Side-chain changes in a minibinder against Pseudomonas CsrA

The target was the carbon storage regulator CsrA from Pseudomonas: MGLVLTRHEGEKIILSVQDGADEQQLIEALRNSGISISISQAKFGAAKVRIDAPDAIKIMREELINVPRSEPNGQ

The starting design was an 84-residue minibinder: SLPAEIRFVRGQGRRMRRLAKTLSSEEFARAINRSVNAVQNRVRRRERAGGLSDKELFRLALEVIAELNTILEANEAVLKRLEQ

The two are predicted to dock like this:
């Protein structure tokens, strides 16, 4: 339901449609609760981001999305 | 109409990208809260008024998600700009 993430520069958040969600689920999500984003600033270069989104919306940290391509690990 | 709603949503993203160049992180946080509320209220008003098919509402929902991602990227830019 609600998610609070501490984000530093370079740590992006991505919203997408949840796997398995259909058109009606997304429409109902917008009708009922919508998507809410609020930011409270933590000092020293970080922000706390609160995202309240319906179950049809996936909230992902960008770094987690890109990691599954295991090879090559370049580093 | 769907084009009008999409135009409104995209306008919020453009405005937020513009503001990210100058506002403090606290000011930008408040601007984000207002922008998100404005989008949600506009979508609710349009949905309540009718006139959009389910496919059009789905398209609008995707556009809202895209613009929220734009706003989140703009916040990242504010943090990067203000990091000292």
């Amino acid at each position: 339901m609600g998610l609070v993430l501490t984000r530093h520069e370079g740590e992006k958040i991505i919203l997408s449609v949840q796997d398995g969600a259909d058109e009606q689920q997304l429409i109902e999500a917008l009708r009922n609760s919508g998507i809410s984003i609020s930011i409270s600033q933590a000092k020293f270069g970080a922000a706390k981001v609160r995202i309240d989104a319906p179950d049809a919306i996936k909230i992902m940290r960008e770094e987690l999305i890109n990691v599954p391509r295991s090879e090559p690990n370049g580093q | 109409s769907l084009p009008a709603e999409i135009r409104f949503v995209r306008g919020q993203g453009r405005r937020m990208r513009r503001l990210a160049k100058t506002l403090s992180s606290e000011e930008f946080a408040r601007a984000i809260n207002r922008s998100v509320n404005a989008v949600q209220n506009r979508v609710r008003r349009r949905e309540r008024a009718g006139g959009l098919s389910d496919k059009e509402l789905f398209r609008l929902a995707l556009e809202v998600i895209a613009e929220l991602n734009t706003i989140l990227e703009a916040n990242e830019a504010v943090l990067k700009r203000l990091e000292q």

All structures and effects on binding were predicted computationally, and none was measured.

The N69W variant, changed in binder helix 3, was predicted to perform worse than the starting design, which remained the reference. N69 had lain against target L15 and hydrogen-bonded to its backbone. With tryptophan the complex could not be modelled reliably, suggesting that the large ring could not replace this compact polar contact.

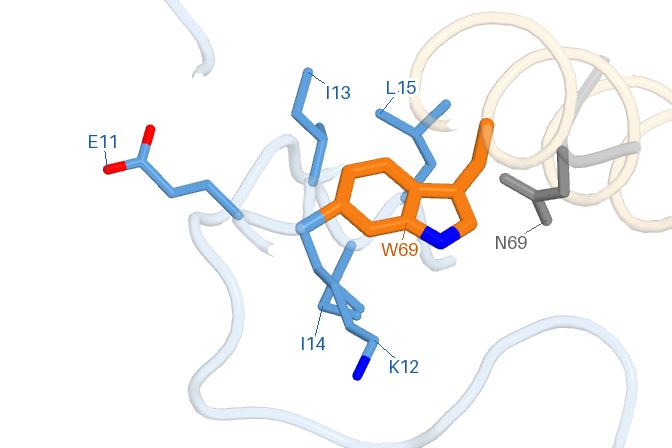
N69W beside target E11 to L15, with the old side chain in gray, the new one in orange and target residues in blue. Only one of the repeated predictions is pictured each time, with dashes for its possible hydrogen bonds; the text follows the consensus of the predictions, so the two can differ.

Under Q40Y in helix 2 with L68W and L72E in helix 3, predicted affinity moved downward. Binder Q40 had bonded to the backbone of target I35, and the two leucines had covered target I13, L15, I35 and I37. No dependable binding mode emerged. Bulk and charge probably suited this hydrophobic patch poorly, although no change was tested alone.

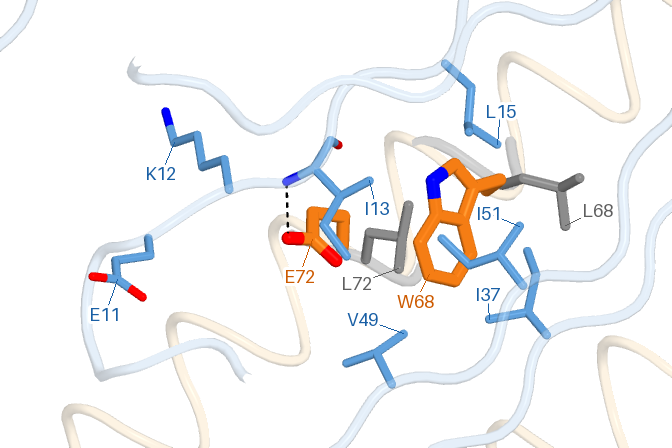
L68W and L72E with target residues including I13, L15 and I37.

With F58Y in helix 3, modelled binding held steady. Tyrosine kept the ring's contacts with target E23 and L26 but not I27, and its hydroxyl brought no evident advantage.

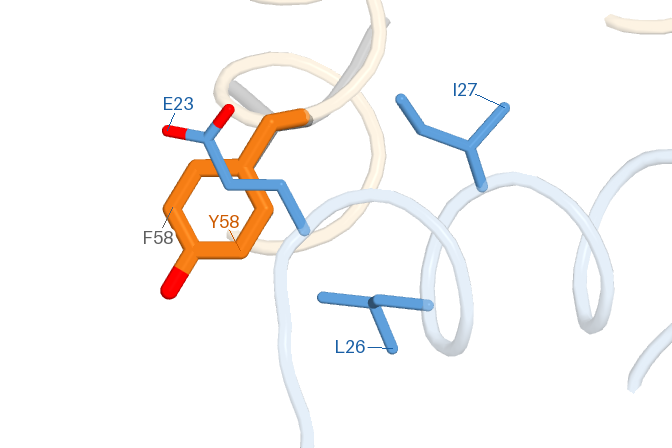
F58Y with target E23, L26 and I27.

The E83S form, changed near the end of helix 3, was predicted to outperform the reference and replaced it. Binder E83 had pressed against target E9, whereas serine only grazed it. The gain plausibly came from removing repulsion between two negative charges.

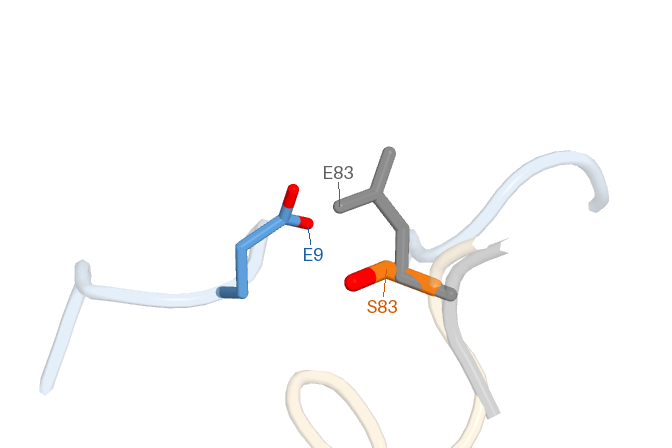
E83S with target E9.

Under E76D in helix 3, computed affinity rose, and the change was carried forward. Aspartate kept the hydrogen bond to the backbone of target G10 and the contact with target K12, but no longer rested against G10. The shorter acid may have fitted this loop more comfortably.

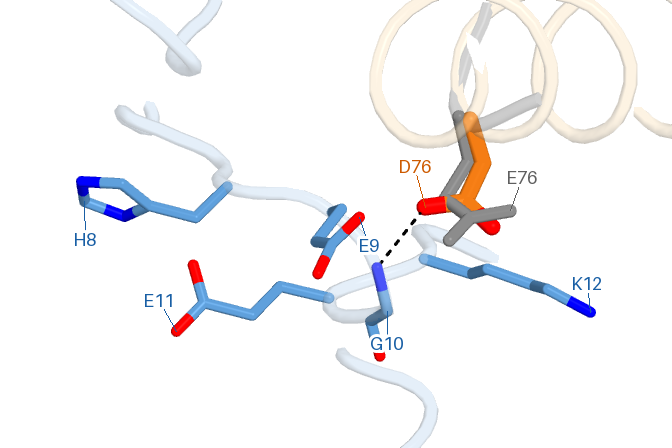
E76D with target H8 to K12.

With E47A in helix 2, predicted binding improved, giving a new reference. A salt bridge to target R31 was lost, but alanine sat against target L30 and R31, and its backbone hydrogen-bonded to R31. Binder V36, Q40 and R44 also gained contacts, so a closer fit of the helix may have outweighed the lost charge pair.

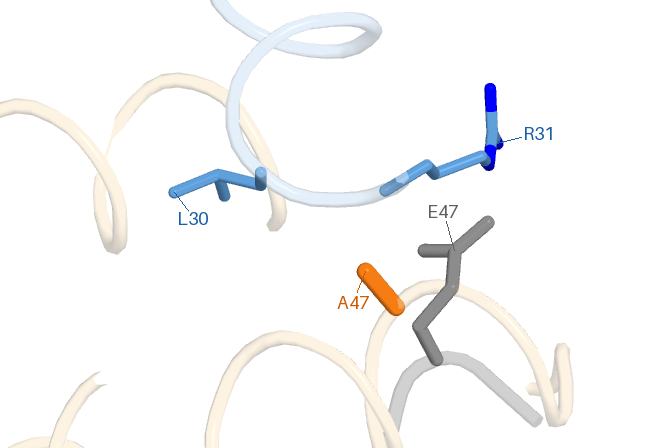
E47A with target L30 and R31.

The variant combining Q40R in helix 2 with F58L and L62R in helix 3 performed better in the predictions, and all three were kept. Binder position 40 exchanged its contacts with target G34 and I35, including a backbone hydrogen bond, for one with target S33. Binder L58 reached target I27 as well as E23 and L26, while R62 found no lasting partner. The gain could not be assigned to any one change.

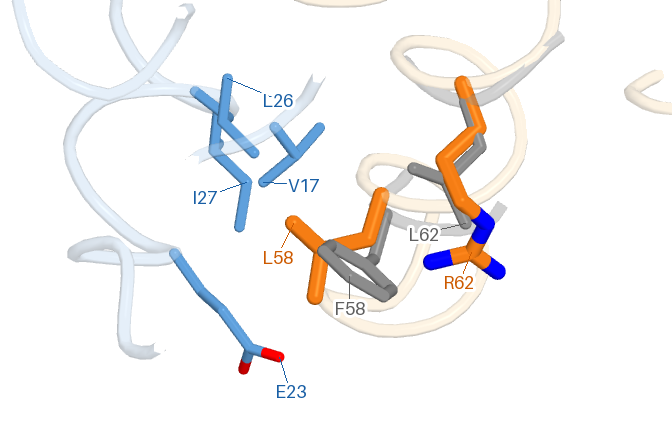
F58L and L62R with target V17, E23, L26 and I27.

Under E26L in helix 2, expected affinity did not move. The glutamate had only brushed target A42, and leucine made no persistent contact, apparently leaving its hydrophobic surface unused.

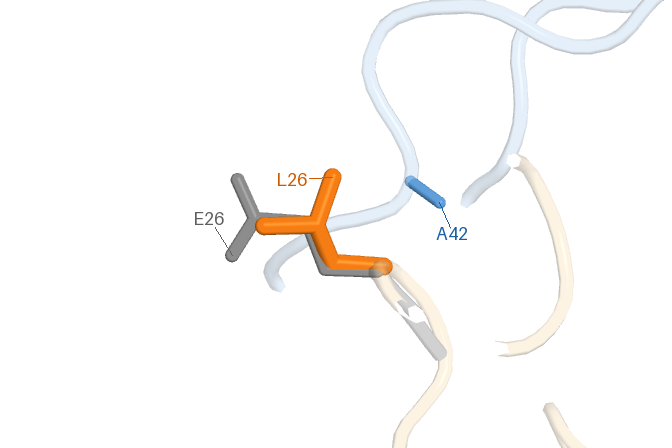
E26L with target A42.

With N33A in helix 2, computed binding stayed level with the reference. Alanine gave up a contact with target S38 and a hydrogen bond to the backbone of target I39. Other contacts shifted too, and a new bond from binder R44 to the backbone of target N32 may have offset the losses.

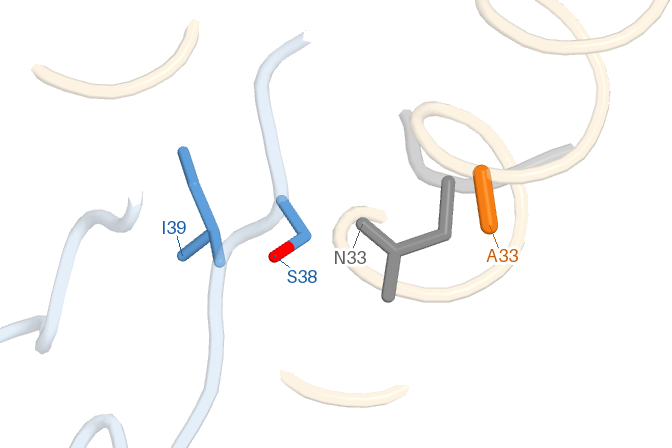
N33A with target S38 and I39.

The L79V form, changed in helix 3, was predicted to fare worse than the reference. Leucine had spanned target H8, E9, G45, A46 and A47, of which valine reached only E9. The shorter side chain seemed unable to bridge these two segments of the target.

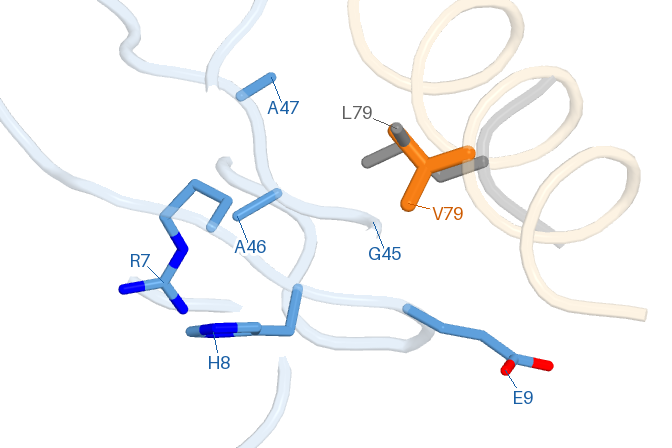
L79V with target R7 to E9 and G45 to A47.

Under L60R in helix 3, modelled affinity was essentially unchanged. Arginine largely withdrew from target L30, against which leucine had rested, while binder R40 and R44 gained contacts with target G34 and N32. The leucine contact appeared either dispensable or compensated.

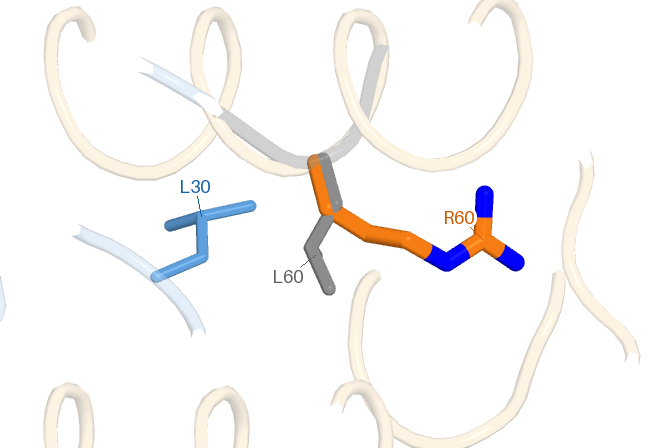
L60R with target L30.

With E26I in helix 2, predicted binding held steady. Like leucine before it, isoleucine lost the glancing contact with target A42 and formed no stable replacement, consistent with a position at the margin of the interface.

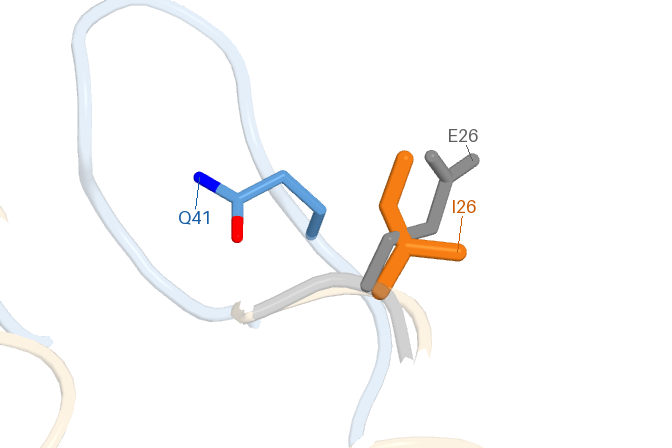
E26I with target Q41.

The D76Y form, changed in helix 3, performed worse than the reference in the predictions. Tyrosine lay along target G10, E11 and K12 but lacked the hydrogen bond to the G10 backbone. Binder L79 also lost target H8 and E9, and binder K80 lost E9, suggesting that the ring displaced its neighbours from the loop.

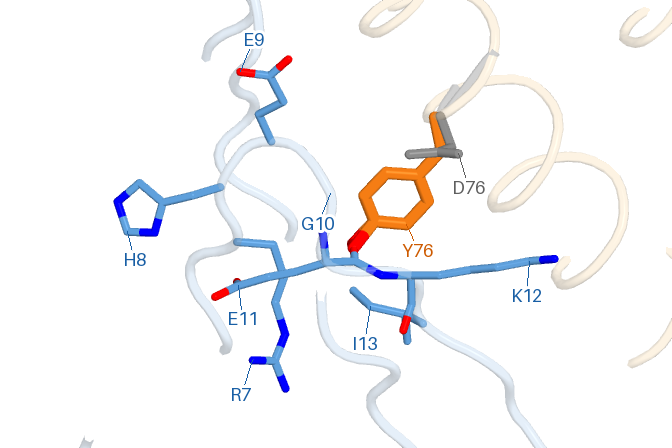
D76Y with target R7 to I13.

Under I32A in helix 2, predicted affinity moved upward, and this variant became the reference. Isoleucine had contacted target I37 and I39, whereas alanine scarcely reached I39. However, binder S25 gained a hydrogen bond to target Q41 and binder N75 a contact with I39, although binder L79 lost target G45 and A46. Removing bulk may have let the helices settle better on the target strands.

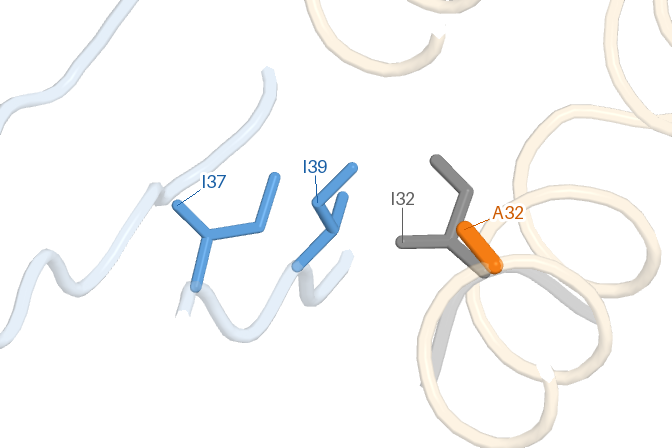
I32A with target I37 and I39.

With A49E in helix 2, modelled binding remained about the same. Neither residue engaged the target consistently, so the added charge presumably had little to attract or repel.

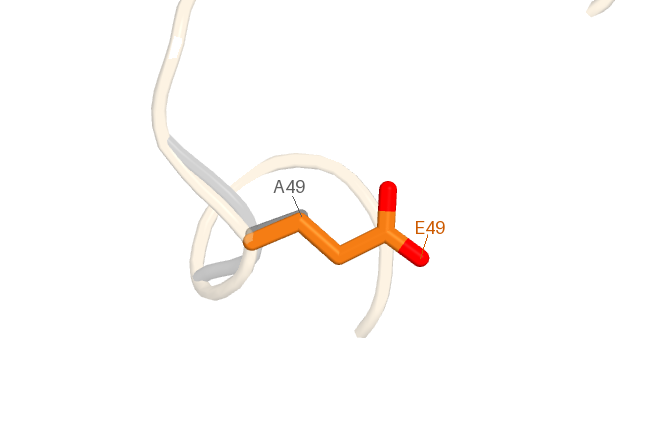
A49E, with no target residue near enough to be drawn.

The E26H form, changed in helix 2, was predicted to perform on a par with the reference. Both side chains merely skimmed target Q41, and the hydrogen bond from binder S25 to Q41 disappeared without apparent cost.

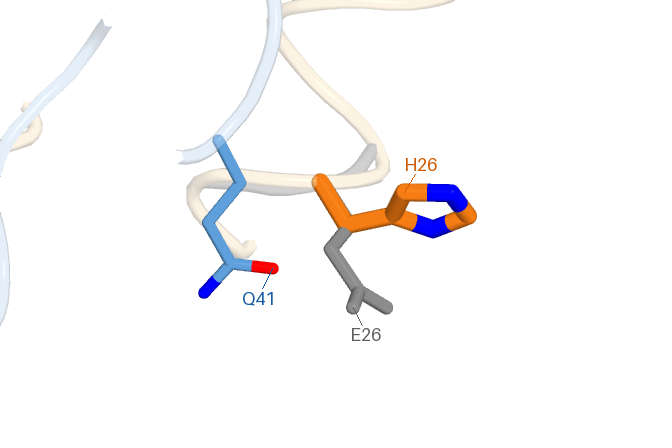
E26H with target Q41.

Under A61I in helix 3, computed affinity did not shift appreciably. Alanine had touched only target L30, and isoleucine added target L26 and I27, while binder R48 gained a hydrogen bond to target N32. These extra contacts did not explain the neutral outcome.

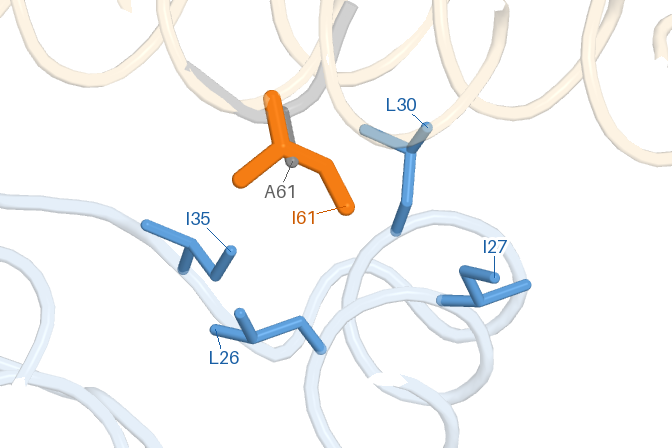
A61I with target L26, I27, L30 and I35.

With A32M and R44A in helix 2 and L79V in helix 3, predicted binding deteriorated sharply. Methionine met target S38 and I39, and alanine met target R31 and S33, but valine lost target H8 and A47. The bond from binder D76 to the backbone of target G10 also disappeared. L79V had been unfavorable alone and probably contributed, as renewed bulk at position 32 may have, but the three effects could not be separated.

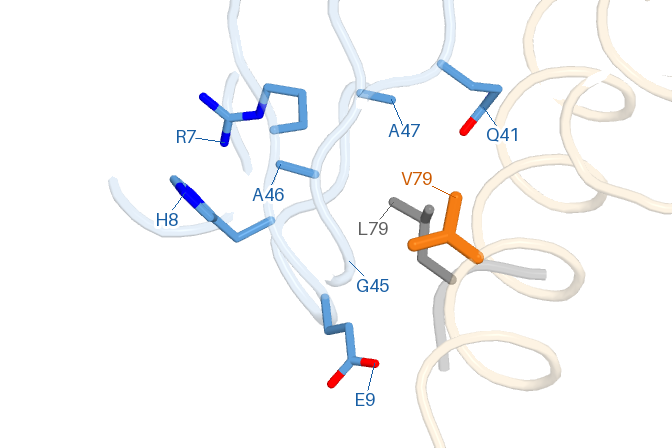
L79V with target R7 to E9, Q41 and G45 to A47.

The best design overall carried I32A, Q40R, E47A, F58L, L62R, E76D and E83S, and was predicted to bind far better than the start, with a confidently modelled interface. Its sequence was: SLPAEIRFVRGQGRRMRRLAKTLSSEEFARAANRSVNAVRNRVRRRARAGGLSDKELLRLAREVIAELNTILEANDAVLKRLSQ

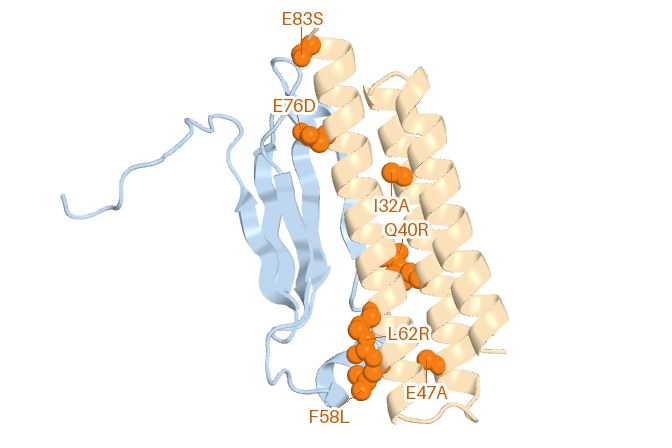
The whole final complex, with the target in pale blue, the binder in pale orange and side chains differing from the start as orange spheres.

Taken together, the predictions favored a binder presenting a hydrophobic face along two helices. Binder I65, L68, I71 and L72 covered the patch formed by target I13, L15, I35, I37 and I57, while binder V43, L57, L58 and A61 met target L26, I27 and L30. Compact polar residues secured this face through the target backbone, with asparagine at binder position 69 bonding to L15 and aspartate at 76 to G10. Position 79 favored the reach of leucine, positions 32 and 47 the small size of alanine, and position 83 a neutral serine beside target E9.

The predictions argued against large aromatics at binder positions 69 and 76, valine at 79, glutamate at 83, and the combination of bulk at 40 and 68 with charge at 72. The changes tried at 26, 33, 49, 60 and 61 made little difference. On this target, a side chain's fit to its surroundings appeared to matter more than how many contacts it made.